The target is a DNA alkylation repair enzyme.

Target sequence: MEAPEILAALRTQANPVDVAGMARYGISTNGTLGVPVKALRELAKSIGRDHRLALDLWDSGIHEARILATIIDDPALVTKRQMDRWARDFDSWDVCDQACQNLFRYTPHAWEMAAKWSAARPEFVRRTGFALMAGLAVKSKSAPREYFESFLPLIAAASTDPRNMVKKSVAWARRTVTHRLAMSNS

Starting binder: MTFEEFEALSPEEKYDFFEFMRDNGMDLFMDFVDALTLEQKKKLRKDVKKAGFDELLALFGGVDDQ

Computed backbone of the complex, before any changes:
């Protein structure tokens, strides 16, 4: 499938009831079509992995298309430049968190970029650093313990940031990283 | 949503709630958990574990270590 066909399909799946459901759980609905992530994951099954299509969907600027891009992209083809560009494009925490969960944590650049972004000044870029730490802590089974230990001073350095999106991500990273270190203790 | 409202959900509705929180609401899920009593956290953790949401389960670290 090509990007215009997929974008048209997303628009036909737009649902005001699903948007109201997101609001019921306290999720922001600004600038969204109302397509639930569950439906995006089902669509992604028919697409498979397609790096070029992921770039095209992201460039559309459409909220659900960007989430879908993070699901269908190929982590092996993702570059640091792409990761930085997408992180600078974030204007909502849910796309940020989806990118970390679906894509960034599976790239060979995840560890370096988590550390780099944790020191970044823009609110959503800094959030992405900590969301990525959390994603690595949940999924990275074979990573050396010292990699997670190296996150602890970065988390501590950001603990004084007063911005809500950063504060929440710092708390998330601290909880998941310390849980992972406790589980890996032998 | 209150914990009582959550407990009234069907198994399918609980699964949909967890899926939604994993995909859209990790911050909100942490707030929901942090407002619970220890006993309510233990009940919620069992439901999360049974449903297979590792991302959510990782937020209960202190509950099981005590």
């Amino acid at each position: 499938m090509e990007a215009p066909e997929i974008l048209a399909a997303l628009r036909t799946q737009a649902n005001p009831v699903d948007v109201a459901g997101m609001a019921r759980y306290g999720i922001s609905t600004n600038g969204t079509l109302g397509v639930p992530v569950k439906a995006l994951r089902e669509l992604a099954k028919s697409i498979g992995r397609d790096h070029r299509l992921a770039l095209d969907l992201w460039d559309s600027g459409i909220h659900e298309a960007r989430i879908l891009a993070t699901i269908i992209d190929d982590p092996a083809l993702v570059t640091k430049r792409q990761m930085d560009r997408w992180a600078r494009d974030f204007d909502s925490w849910d796309v940020c968190d989806q990118a970390c969960q679906n894509l960034f944590r599976y790239t060979p650049h995840a560890w370096e970029m988590a550390a780099k972004w944790s020191a970044a000044r823009p609110e959503f870029v800094r959030r992405t650093g900590f969301a990525l730490m959390a994603g690595l802590a949940v999924k990275s089974k074979s990573a050396p313990r010292e990699y997670f230990e190296s996150f602890l001073p970065l988390i501590a350095a950001a603990s004084t940031d007063p911005r809500n999106m950063v504060k929440k991500s710092v708390a998330w990273a601290r909880r998941t990283v310390t849980h992972r270190l406790a589980m890996s203790n032998s | 949503m209150t914990f009582e409202e959550f407990e009234a959900l069907s198994p399918e509705e609980k699964y949909d709630f967890f899926e939604f929180m994993r995909d859209n609401g990790m911050d909100l899920f942490m707030d929901f958990v942090d407002a619970l009593t220890l006993e309510q956290k233990k009940k919620l953790r069992k439901d999360v574990k049974k449903a297979g949401f590792d991302e959510l389960l990782a937020l209960f670290g202190g509950v099981d270590d005590q």

All structures and outcomes here are computed predictions, and none has been tested by experiment.

## Variant 1

N24->W/M30->W is strongly disfavored by the calculation. Both positions lie in binder helix 2. N24 only grazes target I27, V37, W93 and Q98, while binder M30 rests against target W172 and R175. With the swaps, the binder can no longer be placed reliably. Rigid tryptophan rings may not fit these spaces, though either swap could be responsible. The starting design remains the baseline.

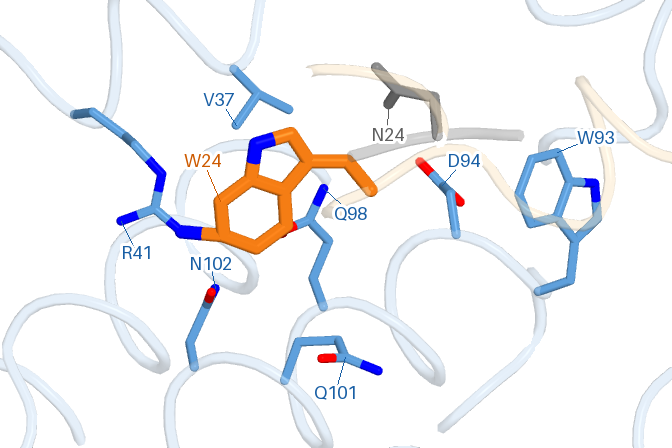
N24->W, with the old side chain in gray, the new one in orange, and target residues including V37, W93 and Q98 in blue. The close-ups each come from a single predicted structure, whose polar contacts are dashed; the text goes by what most predictions agree on, which may be fewer bonds.

## Variant 2

E19->N/A58->L underperforms the baseline by a wide margin in silico. Binder E19, in helix 2, lightly touches target K38, and binder A58, in helix 4, sits against target T176. The variant yields no dependable complex. Leucine may crowd a spot that suits a methyl group, or the loss of a negative charge near lysine may matter.

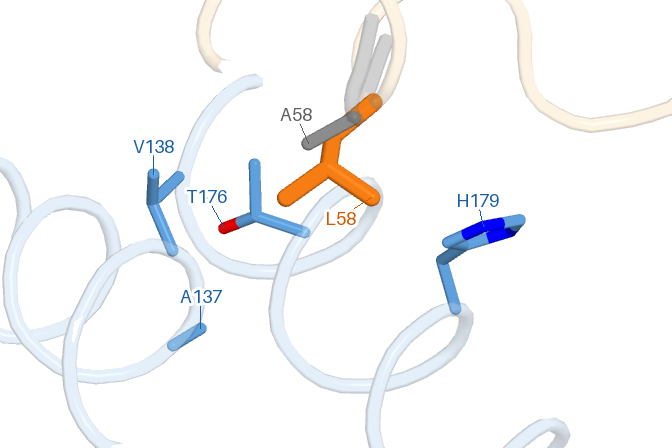
A58->L beside target A137, V138, T176 and H179.

## Variant 3

The predicted effect of D34->E/A58->V is strongly negative. In the baseline, D34 of binder helix 2 forms a salt bridge with target R175, and binder A58 meets target T176. The new arrangement is too uncertain to read. Both swaps look modest, but glutamate moves the charge farther out, and valine adds a branch next to the backbone. Either could upset a close fit.

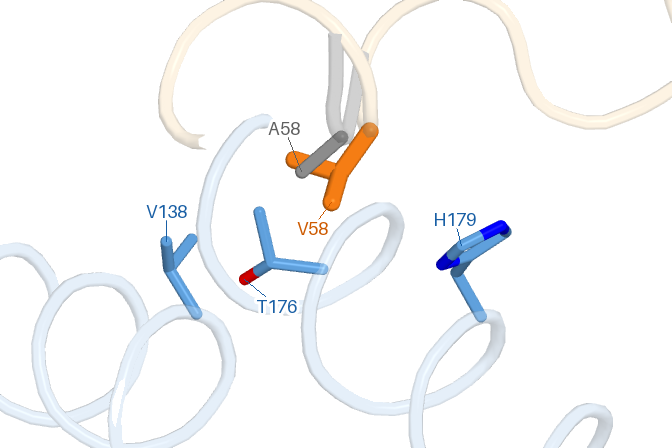
A58->V with target V138, T176 and H179.

## Variant 4

R45->Y/L56->F leaves predicted binding about the same. These binder positions, in helices 3 and 4 respectively, make no consistent target contact before or after. Elsewhere, binder A58 gains packing against target H179 and binder L59 gains a backbone hydrogen bond to target R175, while binder E55 loses its salt bridge to target R105. These shifts may offset each other. Neither swap is kept.

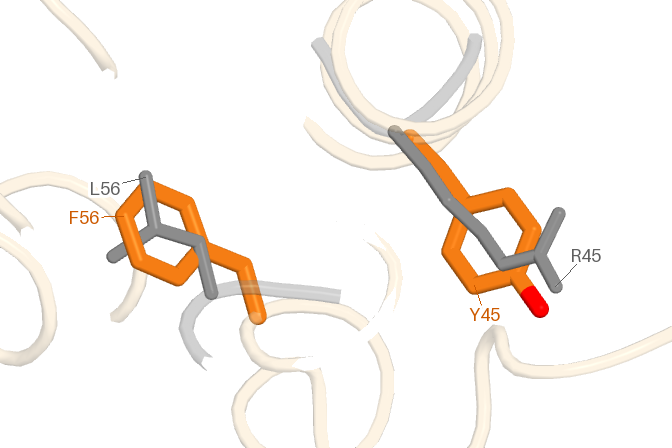
R45->Y/L56->F, with no target residue near enough to draw.

## Variant 5

D54->F/A58->T is predicted to bind more weakly than the baseline. In binder helix 4, D54 brushes target V138 and K139, whereas phenylalanine finds no stable partner. Binder residue 58 shifts its packing from target T176 to V138. Removing an acid near lysine could be costly, as could placing a branched threonine in the helix, but the pair does not separate these effects.

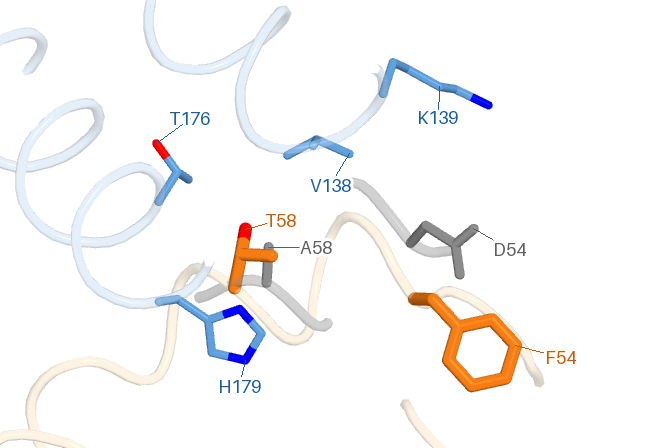
D54->F/A58->T near target V138, K139, T176 and H179.

## Variant 6

F20->T/L59->K is expected to reduce affinity sharply. F20, in binder helix 2, lies against a hydrophobic patch formed by target M22, Y25 and I27. L59, in binder helix 4, leans on target R175. No credible binding mode emerges after the swaps. Threonine probably covers the patch poorly, and lysine would bring a positive charge toward the arginine.

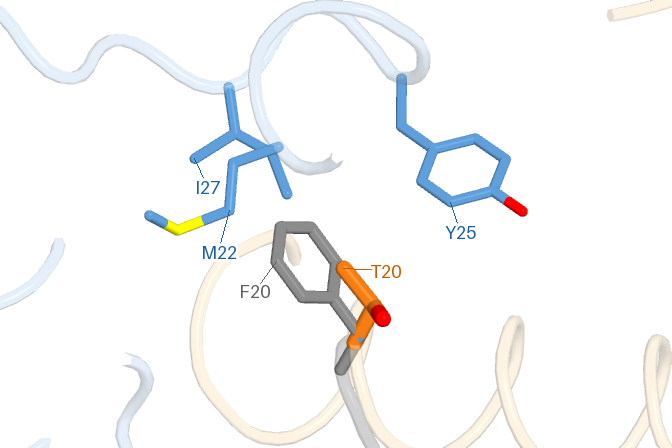
F20->T facing target M22, Y25 and I27.

## Variant 7

The calculation disfavors F20->H/G25->K. In binder helix 2, H20 fails to hold the contacts that phenylalanine makes with target M22, Y25 and I27. Binder G25 scarcely reaches target I27 and W93, and its replacement lysine lies against target Y25. Meanwhile, binder F17 loses its packing with target Y25, and binder L28 moves from target I27 to Y25. More polar side chains appear to disturb the coverage of this hydrophobic surface.

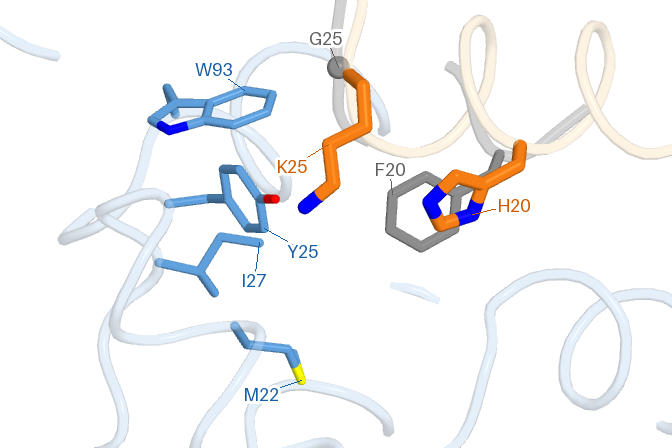
F20->H/G25->K with target M22, Y25, I27 and W93.

## Variant 8

F17->Y/D34->F is predicted to bind far more weakly. In the baseline, F17 of binder helix 2 contacts target Y25, and binder D34 pairs with target R175. The variant has no trustworthy placement. Phenylalanine cannot form the salt bridge, which is a plausible cause, although the hydroxyl added at binder position 17 may also contribute.

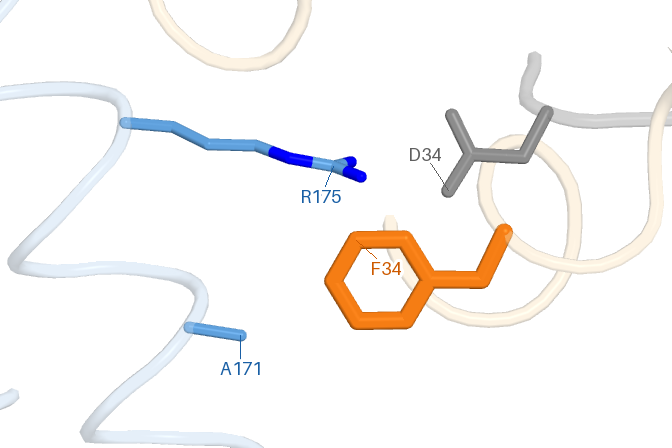
D34->F next to target A171 and R175.

## Variant 9

R22->N/D54->T is roughly neutral in silico. R22, in binder helix 2, makes a backbone hydrogen bond to target Q101 but sits near the like-charged target R41. Asparagine removes that charge and retains only a faint contact with target Q101, so a benefit and a cost may cancel. Binder T54, like the aspartate it replaces, just skims target V138 and K139. The baseline is unchanged.

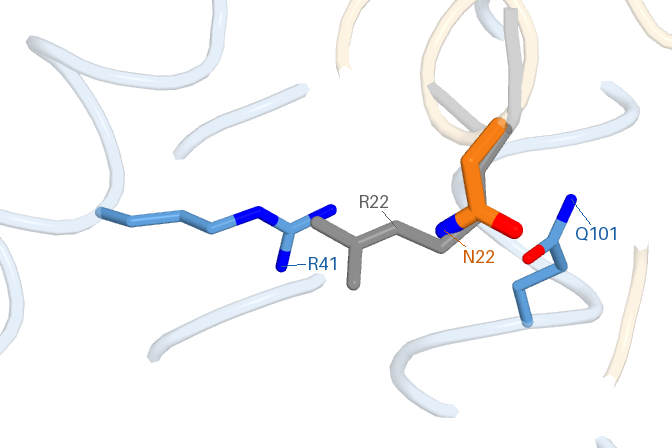
R22->N with target R41 and Q101.

## Variant 10

For N24->L/L59->W, the predicted effect is large and negative. Binder N24 sits loosely among target I27, V37, W93 and Q98, and binder L59 contacts target R175. The altered binder does not settle into a reliable position. Leucine gives up asparagine's hydrogen-bonding amide in a partly polar setting, and tryptophan may be too bulky at binder position 59.

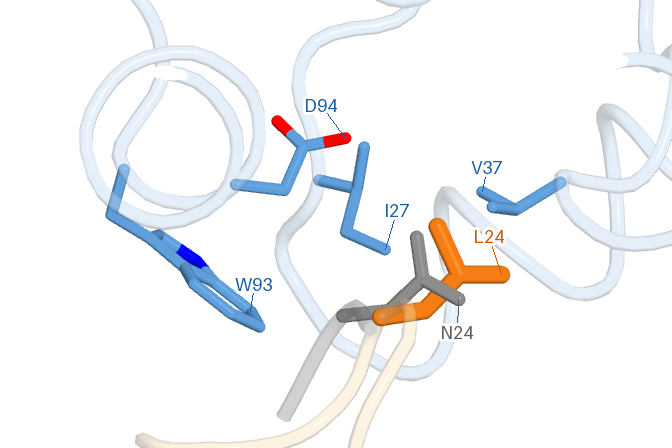
N24->L among target I27, V37, W93 and D94.

## Variant 11

F20->L/R22->Q outperforms the baseline in silico. Binder Q22 keeps the backbone hydrogen bond to target Q101 without placing a positive charge near target R41. Binder L20 shows no steady contact here, unlike phenylalanine, and binder F17, D23 and L28 also lose some packing. In return, binder N24 packs against target V37 and hydrogen bonds to target Q98, while binder D27 gains contact with target W93.

Relieving repulsion while preserving the hydrogen bond, which asparagine at binder position 22 loses, could explain the gain. Neither swap is tested alone, however. Both are carried into the new baseline.

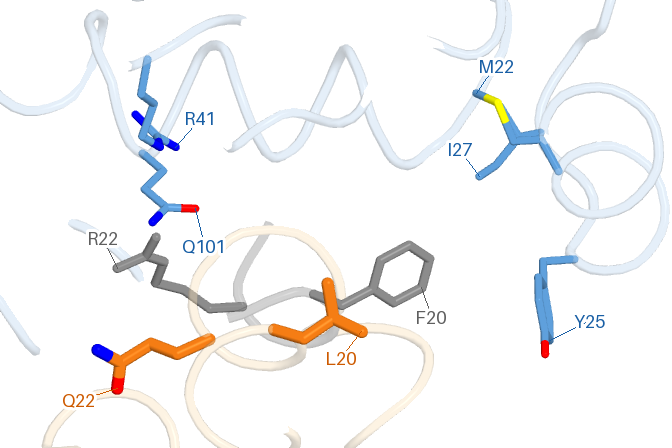
F20->L/R22->Q with target M22, Y25, I27, R41 and Q101.

## Variant 12

E55->A/L59->G is heavily disfavored by the calculation. In binder helix 4, E55 forms a salt bridge with target R105 and touches target V138, while binder L59 now rests on target W172. No convincing complex is predicted once they are shortened. The swaps remove both a charge and a hydrophobic surface, and flexible glycine may also loosen the helix.

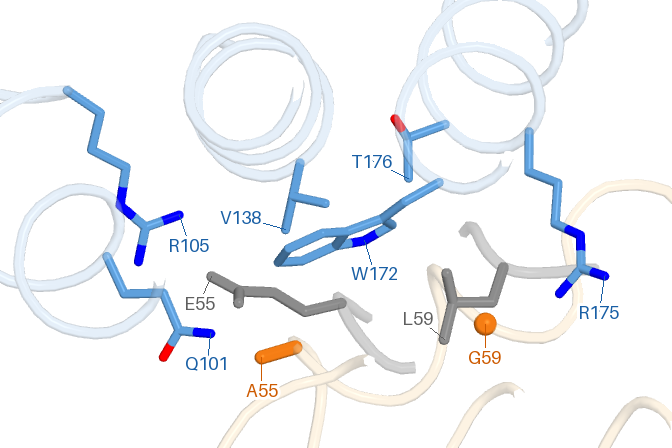
E55->A/L59->G near target residues including R105, V138, W172 and R175.

## Variant 13

M26->Y/L28->K is expected to reduce affinity. In binder helix 2, Y26 keeps methionine's contact with target W172 and also reaches target D97. Binder L28 packs against target Y25 and W93, but lysine only brushes the tyrosine. Binder N24 also loses its hold on target V37 and Q98, and binder D27 loses its salt bridge to target K168. The added contact seems insufficient to pay for these losses.

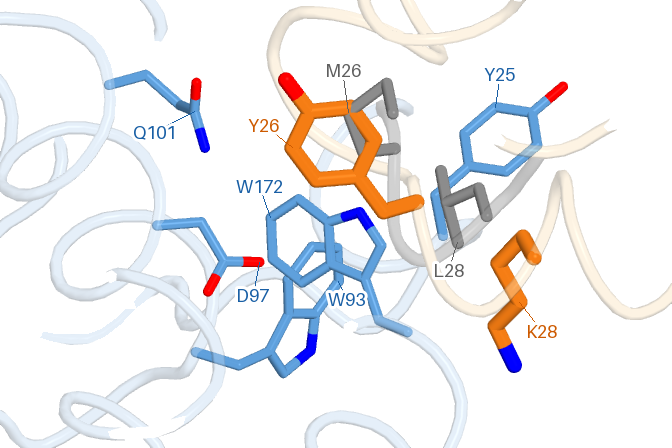
M26->Y/L28->K with target Y25, W93, D97, Q101 and W172.

## Variant 14

D27->R/L57->A severely underperforms in silico. Although near the acidic target D97, D27 of binder helix 2 forms salt bridges with target R127 and K168 and lies against target W93. The variant's placement is unresolved. Reversing the charge probably turns those attractions into repulsion. L57, in binder helix 4, has no regular target contact, but trimming it might affect the binder's own fold.

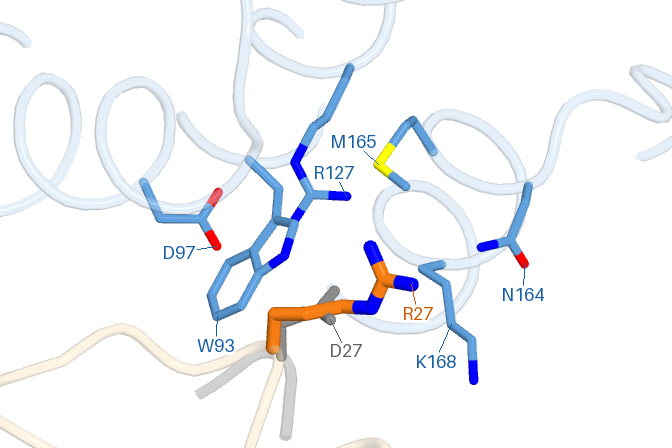
D27->R among target residues including W93, D97, R127 and K168.

## Variant 15

L28->I/A58->S is predicted to bind much more tightly than the baseline. Binder residue 28 stays hydrophobic but moves from target Y25 and W93 to target I27. Binder A58 packs against target T176 and H179. Serine stays against target T176, adds a backbone hydrogen bond to it, and hydrogen bonds to target W172. Elsewhere, binder M1 and F17 gain packing with target Y25, as does binder E19 with target K38, though binder N24 and D27 give up some contacts.

Serine may suit this site because it offers a hydroxyl without the bulk of leucine, valine or threonine. The isoleucine could matter as much, and both swaps enter the baseline.

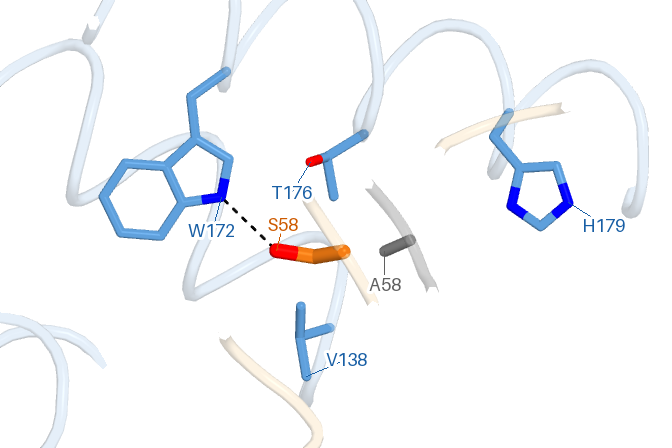
A58->S beside target V138, W172, T176 and H179.

## Variant 16

D34->F/E55->A has a strongly negative predicted effect. Binder D34 pairs with target R175, while binder E55 pairs with target R105 and lies against target Q101. With both acids gone, no reliable bound arrangement appears. Each swap also occurs in an earlier disfavored pair, which suggests that these salt bridges matter without isolating either one.

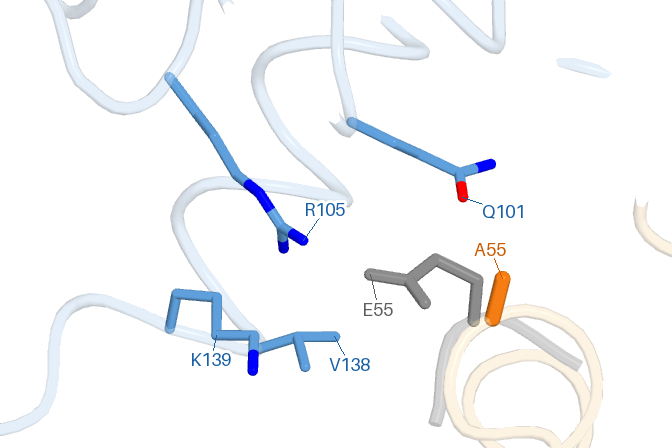
E55->A with target Q101, R105, V138 and K139.

## Variant 17

M30->I/E55->K is expected to reduce affinity greatly. Binder M30 packs against target K168, W172 and R175, whereas the shorter isoleucine hardly reaches the lysine and tryptophan. Binder K55 hydrogen bonds to target Q101 and touches target W172, but the salt bridge to target R105 is gone. Binder D54 also loses its salt bridge to target K139, and binder S58 its backbone hydrogen bond to target T176. Poorer packing and a positive charge in a basic region may both contribute. Neither swap is kept.

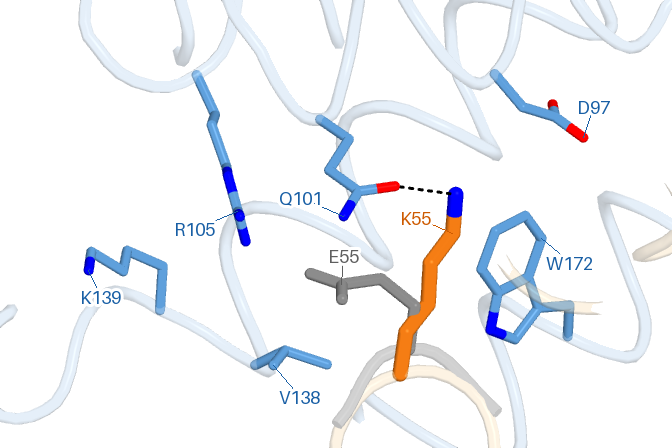
E55->K near target residues including Q101, R105, K139 and W172.

## What the target wants

The best design overall is variant 15, which carries F20->L/R22->Q/L28->I/A58->S and is predicted to bind far more tightly than the start.

Final binder: MTFEEFEALSPEEKYDFFELMQDNGMDIFMDFVDALTLEQKKKLRKDVKKAGFDELLSLFGGVDDQ

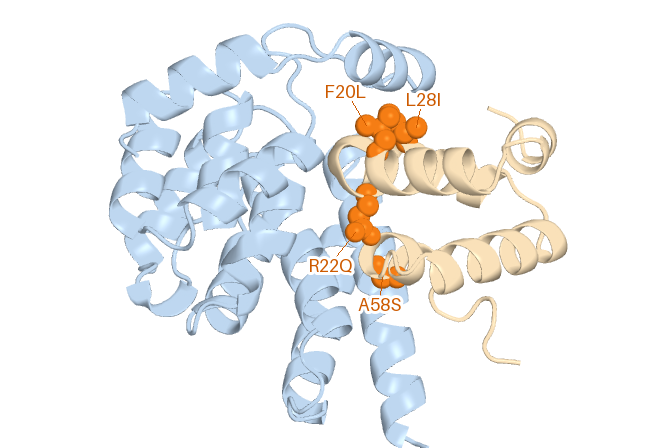
The whole final complex, with the target in pale blue, the binder in pale orange, and side chains that differ from the start as orange spheres.

The predictions favor acidic side chains opposite the target's basic residues. In the confidently modelled final complex, binder E19 and D23 pair with target R41. Binder D27, D31 and D34 pair with target R127, K168 and R175, respectively, and binder D54 and E55 with target K139 and R105.

They also favor hydrophobic cover over the target's exposed aromatic residues. Binder M1, F17, L20, M21 and I28 share the patch formed by target M22, Y25 and I27, with binder L20 now making contacts it lacks in variant 11. Binder M26, M30 and L59 gather around target W172, where methionine and leucine appear to fit well.

Neutral polar residues complete the preferred pattern: glutamine at binder position 22, asparagine at 24, which now hydrogen bonds to target D94, and a small serine at binder position 58.

Because every variant contains paired swaps, advice on single positions remains an inference. Within that limit, the predictions argue against removing or reversing the binder's charges at 27, 34 and 55, putting polar residues at 20, 28 or 59, and adding bulk at 24 or 58. Even conservative swaps at binder positions 30 and 34 call for caution, since reach and shape seem to matter alongside chemistry.